# Substitutions in a nanobody against a cyanobacterial CBM2 protein

The target is a CBM2 domain-containing protein from unclassified Cyanobacteriota, possibly a single domain of it.

Target sequence: MDLRVANQGNSKVGDWQLKFQMNQATINNSWNGNFQSQGSEYIVTPLDWGRGIEPGQSRDLGFCANKSGADYQPRQLSVASL

Starting nanobody, numbered sequentially along the chain: QVQLQESGGGLVQAGGSLRLSCAASGRTFSIYSMGWFRQAPGKEREFVAAIRLGTDYTKYVDSVKGRFTISRDNSKNTVYLEMNSLKPEDTAVYYCGALAAVSFGVTGRDDYDYWGQGTQVTVSS

Predicted structure:
Amino acid sequence: MDLRVANQGNSKVGDWQLKFQMNQATINNSWNGNFQSQGSEYIVTPLDWGRGIEPGQSRDLGFCANKSGADYQPRQLSVASL
Amino acid sequence: QVQLQESGGGLVQAGGSLRLSCAASGRTFSIYSMGWFRQAPGKEREFVAAIRLGTDYTKYVDSVKGRFTISRDNSKNTVYLEMNSLKPEDTAVYYCGALAAVSFGVTGRDDYDYWGQGTQVTVSS
Repeated sequence: MDLRVANQGNSKVGDWQLKFQMNQATINNSWNGNFQSQGSEYIVTPLDWGRGIEPGQSRDLGFCANKSGADYQPRQLSVASL
Repeated sequence: QVQLQESGGGLVQAGGSLRLSCAASGRTFSIYSMGWFRQAPGKEREFVAAIRLGTDYTKYVDSVKGRFTISRDNSKNTVYLEMNSLKPEDTAVYYCGALAAVSFGVTGRDDYDYWGQGTQVTVSS
């Protein structure tokens, strides 16, 4: 599963996190980010090289997951500036 | 992988209303924002409105605030643009765009990943 975090705003984002729910899947491998879980929620923080995002830039990251049901895709994705 | 189909355009008198629809099909699970842009003859495509599908956050260009409303259905397959109090300067081809990224901001940038073919809106005086 490939994910992309983009900056479509007008100012640089200096640090960030991505949050999402995995209702019927469990991440078993990930890349280009620090993936942490609590229950069904995953919180992703950037590696050092991906921390800052200039306007018009993006960061690619991804994961593999073991499916446990039909609702296996990431849900309620959001990003926050830190 | 994602196809966008606009509909609802047409000819309307100034002060009238139209509702545009954008139906998304294909691998729509990867779409996190959708937006409307418009292009008048001889002008560049300009931002009109956008919605972030996960949070339903919306943004509008100033010239349409209070007149236009962007919304979506719960299936995430269709986005609407409700246009009220239409003016001749709203005349343009309206394009639907989709962004395959979780984004900071919802902006007038036209670097969306997928585009529809456009629907003509003509507002007569």

All structures and binding effects described here are computed predictions, and none has been measured.

## Y32K+L99H+S103G

Y32K+L99H+S103G gives a large predicted loss against the starting design, which remains the parent sequence. Binder Y32, in CDR1, packs against target L77, while L99 and S103, in CDR3, lie against target Q8, with S103 also reaching A6. Lysine replaces a ring with a flexible charge, and glycine may loosen the loop. The mutant has no reliable binding pose, so its new contacts are unknown.

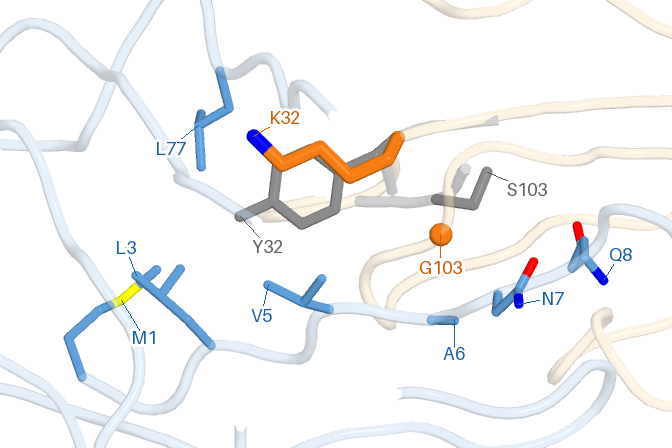
Y32K and S103G overlaid on the parent's pose near target A6, Q8 and L77, with old side chains gray, new ones orange and target residues blue. The close-ups each come from a single predicted structure, whose polar contacts are dashed; the description keeps to bonds found in a majority of the models.

## A101E+S103M+R109H

A101E+S103M+R109H scores far below the parent sequence. In the parent, binder A101 rests on target R4, and binder R109 on target Q8 and P55. Glutamate might seem a natural partner for R4, but it and methionine both add bulk where small residues sat. Crowding is only a guess, since the mutant cannot be placed with confidence.

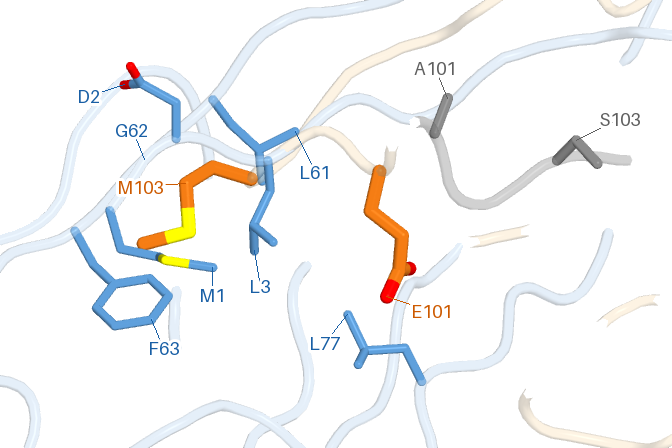
S103M and A101E overlaid on the parent's pose, with target M1, L3, F63 and L77.

## A100R+Y112G

A100R+Y112G is expected to reduce affinity sharply. Binder A100 hydrogen-bonds through its backbone to target R4, so arginine here could bring like charges together. Binder Y112 only grazes target Q8, though its ring may support CDR3 as glycine cannot. No dependable pose emerges to test either idea.

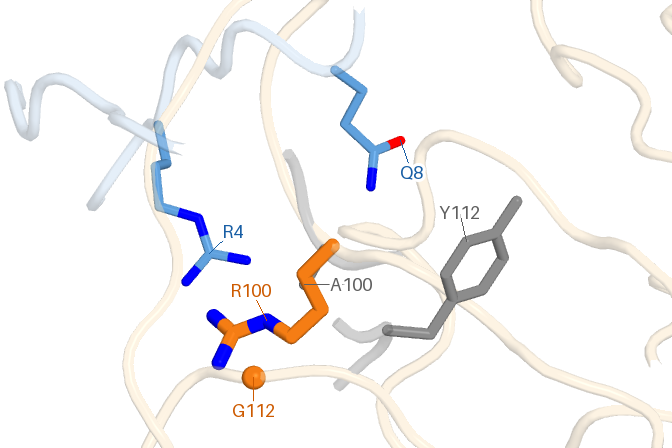
A100R and Y112G overlaid on the parent's pose, with target R4 and Q8.

## Y32N+T107S

Y32N+T107S brings a predicted loss. Asparagine removes the binder ring that covers target L77. Serine keeps the hydroxyl of binder T107, which hydrogen-bonds to the backbone of target Q8, but drops its methyl group. The mutant's placement is uncertain, and either change could be responsible.

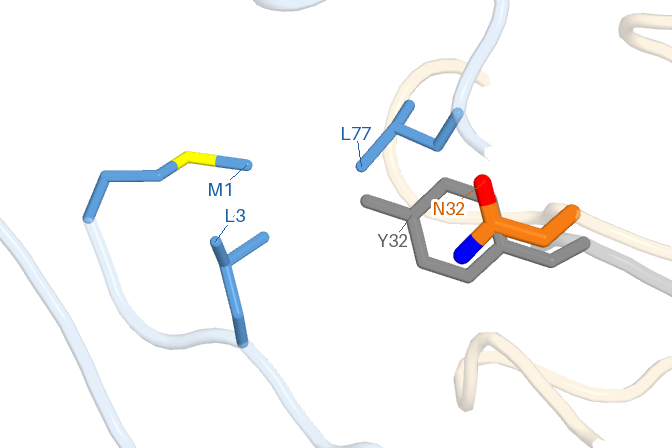
Y32N with target M1, L3 and L77.

## V102F+Y112Q

V102F+Y112Q is predicted to be severely damaging. Binder V102 pairs backbone to backbone with target R4 and A6, much like a neighbouring β-strand, and packs against target L18, L77, S78 and V79. Phenylalanine may be too large to preserve that pairing. However, the pose is unresolved, and binder Y112 loses its ring too.

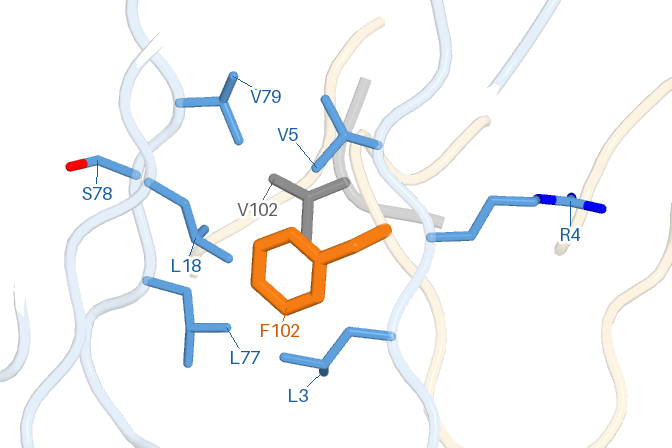
V102F with target R4, L18, L77, S78 and V79.

## A101R+D111G+Y112F

For A101R+D111G+Y112F, the predicted loss is large. Arginine at binder position 101 could be repelled by target R4, and glycine removes the binder D111 carboxylate that hydrogen-bonds to target Q8. Y112F merely deletes a hydroxyl, but without a trustworthy pose it cannot be cleared.

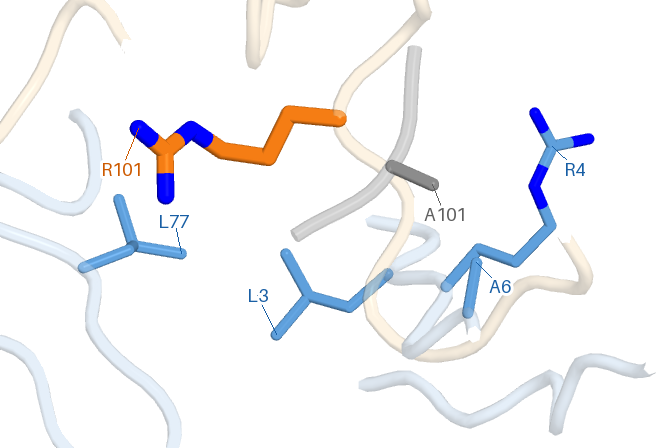
A101R overlaid on the parent's pose, with target L3, R4, A6 and L77.

## V102Y+G105H+D111S

V102Y+G105H+D111S falls far below the parent sequence, and the model finds no convincing way to dock it. Another aromatic ring replaces binder V102, again suggesting limited room. Histidine also adds bulk where binder G105 skims target Q8 and G9, and serine takes the charge from binder position 111.

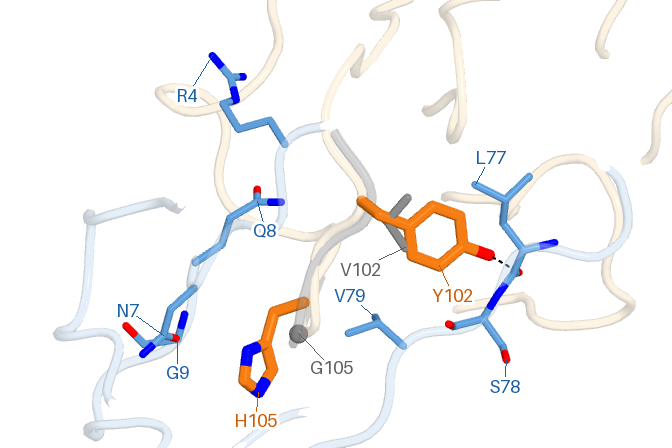
V102Y and G105H with target R4, Q8, G9, L77 and V79.

## Y32Q+L99F+R109N

Y32Q+L99F+R109N is expected to reduce affinity. The binder again gives up its ring against target L77, while beside target Q8 it gains a bulkier residue at 99 and a shorter, neutral one at 109. Lost packing is a plausible cause, though the new contacts cannot be established.

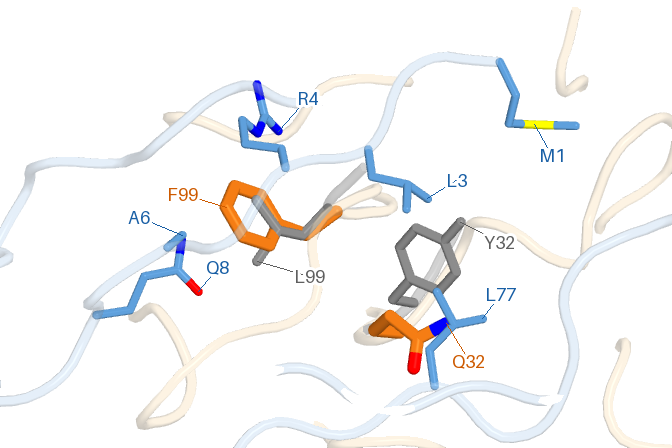
L99F and Y32Q with target R4, A6, Q8 and L77.

## F29M+Y32N+F104W

F29M+Y32N+F104W is predicted to be highly damaging, with no well-defined pose. Binder F104 packs against target V5, N7, V13, W16, V79, A80 and S81, while its backbone bonds to target A6, Q8 and G9. Tryptophan may overfill this largely hydrophobic site. CDR1 also loses the rings of Y32 and F29, the latter lying on target M1 and Q73.

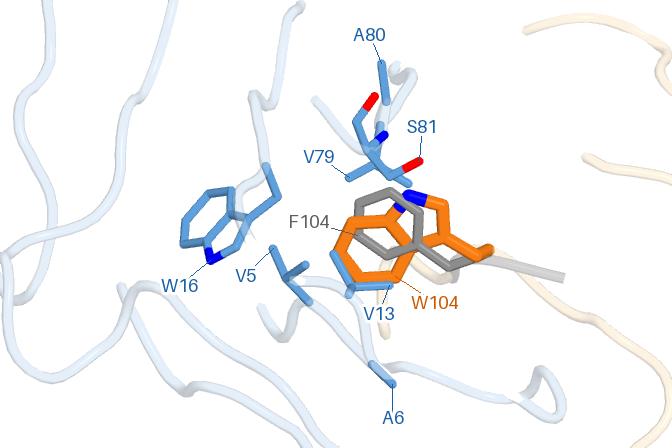
F104W with target V5, V13, W16, V79, A80 and S81.

## G54N+V106I+T107N

G54N+V106I+T107N gives a predicted gain and becomes the parent sequence. In binder CDR2, G54 had no lasting contact, whereas N54 hydrogen-bonds to the backbone of target L77. Binder N107 keeps threonine's bond to the target Q8 backbone, adds a backbone-to-backbone bond there and packs on Q8 and G9. Binder I106 just brushes Q8, and R109 stops packing on it.

Asparagine's short amide suits exposed backbone groups, so the new bonds may explain the gain, although no substitution is tested alone.

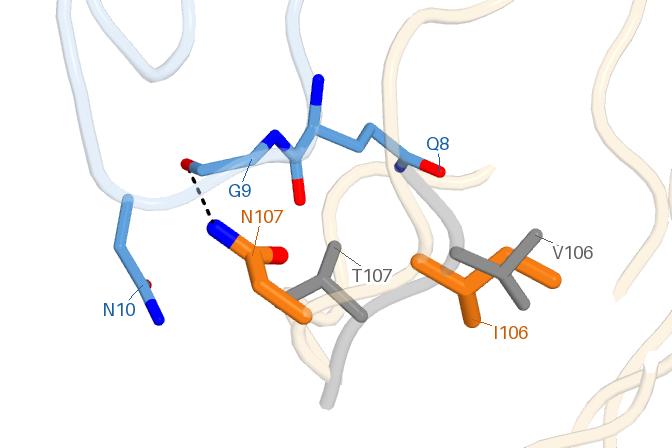
T107N and V106I with target Q8, G9 and N10.

## L99P+N107S

L99P+N107S scores far below the new parent sequence. Proline restricts the binder backbone near the start of CDR3, and serine may be too short to reproduce the fit of N107 against target Q8 and G9. Both explanations are tentative because the mutant has no settled pose.

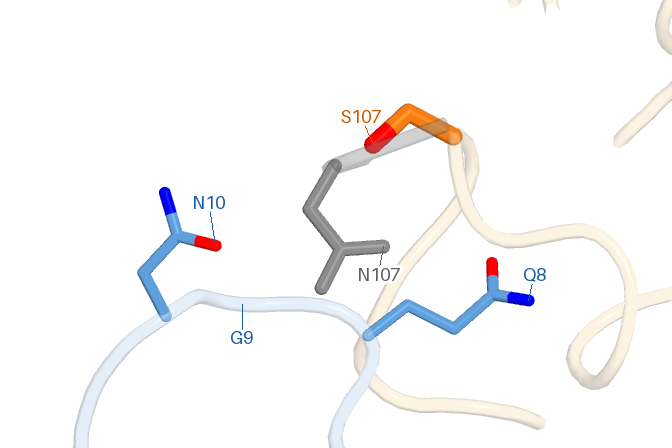
N107S overlaid on the parent's pose, with target Q8, G9 and N10.

## L99M+F104L+N107R

A large predicted loss follows L99M+F104L+N107R. Leucine may underfill the site that binder F104 occupies beside target V13, W16 and V79. Near target Q8, the binder also trades a compact amide for a long, charged arginine, and leucine for methionine. The modelled complex is too uncertain to separate these effects.

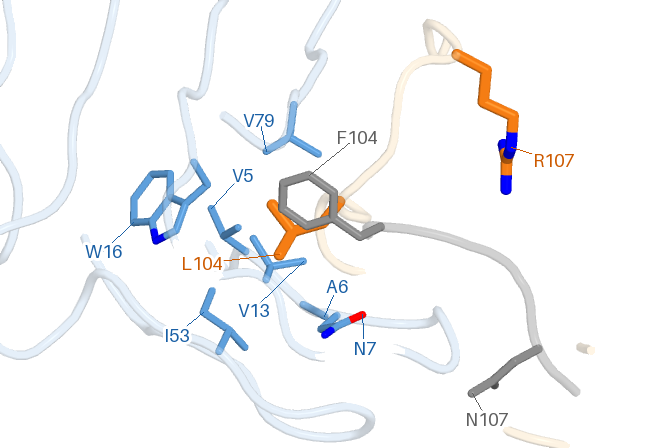
F104L and N107R with target V5, N7, V13, W16 and V79.

## T55N+D56G

T55N+D56G is predicted to be tolerated, scoring about level with the parent sequence, and is not carried forward. Neither of these binder CDR2 positions makes a persistent target contact before or after. Elsewhere, binder N107 loses its backbone-to-backbone bond with target Q8, at no evident net cost.

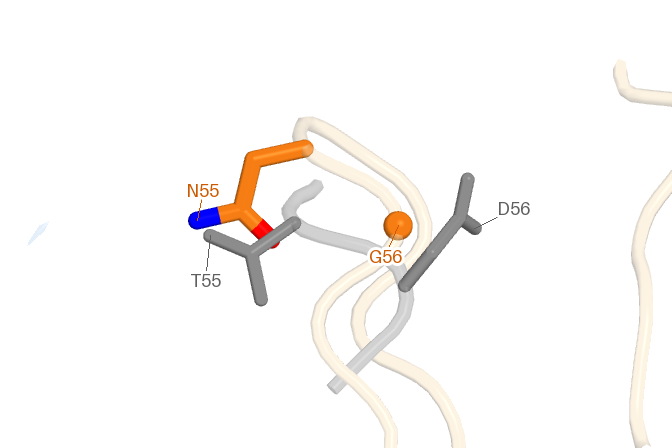
T55N and D56G, with no target residue close enough to be drawn.

## L99E+G108E

L99E+G108E is expected to enhance affinity and becomes the parent sequence. Binder L99 only packed against target Q8, but E99 hydrogen-bonds to it, a carboxylate being a good acceptor for glutamine's amide. Binder position 108 stays without a stable target contact.

Nearby contacts rearrange. Binder R109 gains a hydrogen bond to Q8, D111 loses its own, and N107 loses its backbone-to-backbone bond. Binder F104 also stops packing on target V5. The new polar pairing with Q8 may outweigh these losses, though E108 could contribute indirectly.

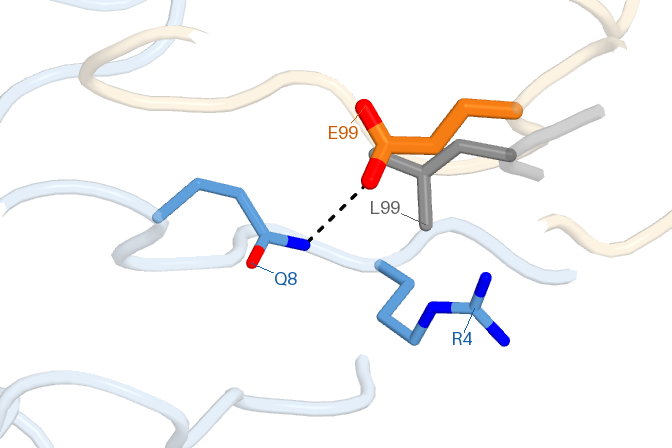
L99E with target R4 and Q8.

## A101V+D113E

A101V+D113E is predicted to be strongly damaging. Binder V101 still packs on target R4, as alanine did, but the salt bridge from binder D113 to R4 disappears, and E113 finds no steady partner. Packing gained by binder S103 on target Q8 and F104 on target V5 does not compensate. Glutamate keeps the charge but is longer, so bridge geometry probably matters, although valine may share the blame.

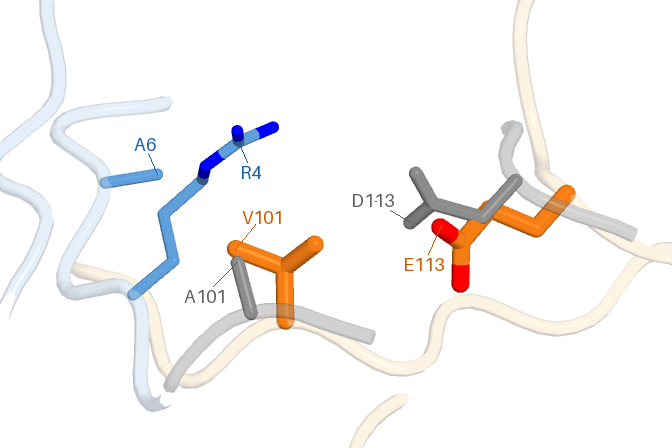
A101V and D113E with target R4 and A6.

## A101Q+N107L

With A101Q+N107L, affinity is expected to drop steeply, and no credible pose is found. Binder N107 now only packs on target Q8, and leucine offers similar size without the polarity. Glutamine enlarges binder position 101 beside target R4. Acidic, basic, hydrophobic and neutral polar replacements for A101 have all accompanied large predicted losses, hinting that small size matters.

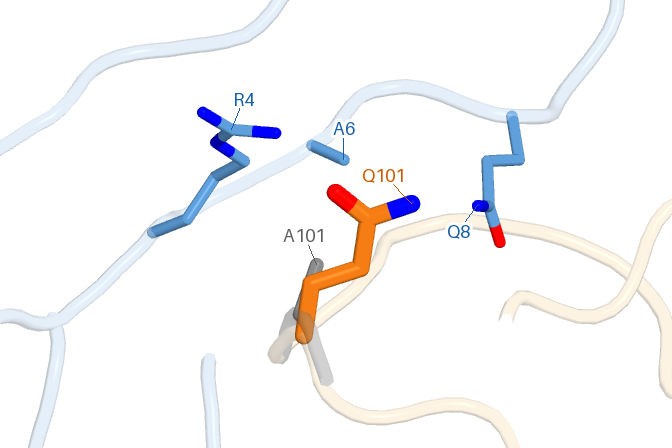
A101Q with target R4, A6 and Q8.

## V102A+S103Y+R109G

V102A+S103Y+R109G scores far below the parent sequence. Alanine offers less surface than binder V102 to target L18, L77 and V79, tyrosine may crowd target A6, and glycine removes the binder R109 side chain, a likely donor to target Q8. The mutant's binding mode is unclear, leaving each explanation open.

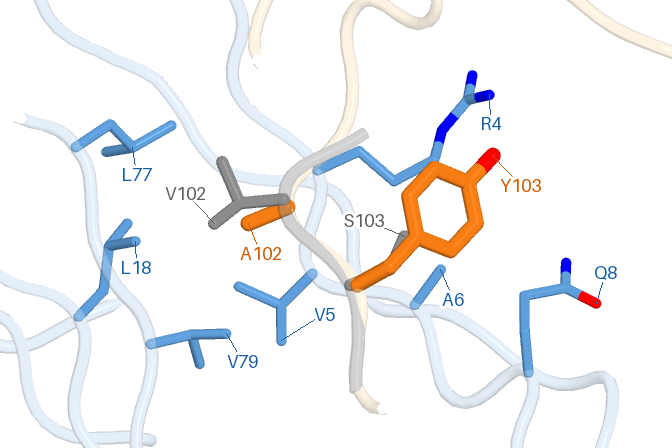
V102A and S103Y with target A6, Q8, L18, L77 and V79.

## T55N+D56G

T55N+D56G, now made in the parent sequence containing E99 and E108, scores above it and is kept. Both binder positions still lack lasting target contacts, so the interface does not explain the gain. The pair was neutral earlier, which could reflect dependence on the surrounding sequence or variability in the prediction.

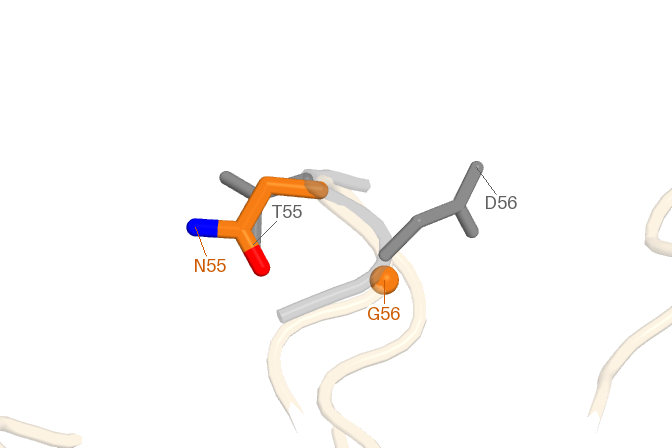
T55N and D56G, with no target residue near enough to appear.

## The resulting design

The best design carries G54N+T55N+D56G+L99E+V106I+T107N+G108E. It scores far above the starting nanobody, and its predicted interface is moderately confident.

Final sequence: QVQLQESGGGLVQAGGSLRLSCAASGRTFSIYSMGWFRQAPGKEREFVAAIRLNNGYTKYVDSVKGRFTISRDNSKNTVYLEMNSLKPEDTAVYYCGAEAAVSFGINERDDYDYWGQGTQVTVSS

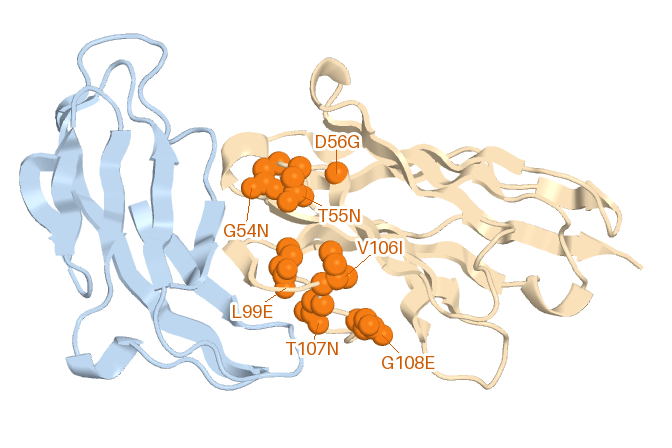
The whole final complex, with the target pale blue, the binder pale orange and side chains that differ from the start as orange spheres.

## What this target wants from a binder

The predictions favor a CDR3 whose backbone pairs with the target strand at R4 and A6 and continues along the loop at Q8 and G9. Binder V102 supplies a medium-sized hydrophobic side chain against target L18, L77 and V79, and binder F104 a phenyl ring against target V13, W16 and V79. Both larger and smaller replacements accompany large predicted losses, as do changes to the binder's small A101 and S103.

Around this core, the predictions favor polar partners: binder D113 for the salt bridge to target R4, E99 and R109 for hydrogen bonds to target Q8, the compact N107 beside Q8, and N54 for the backbone of target L77. In CDR1, they favor keeping aromatic F29 against target M1 and Q73, and Y32 against L77.

The changes to avoid are resizing binder residues 102 and 104, enlarging 100, 101 or 103, lengthening D113 and removing the CDR1 rings. Because every mutant combines substitutions, these are inferences from patterns, and no position's contribution has been isolated.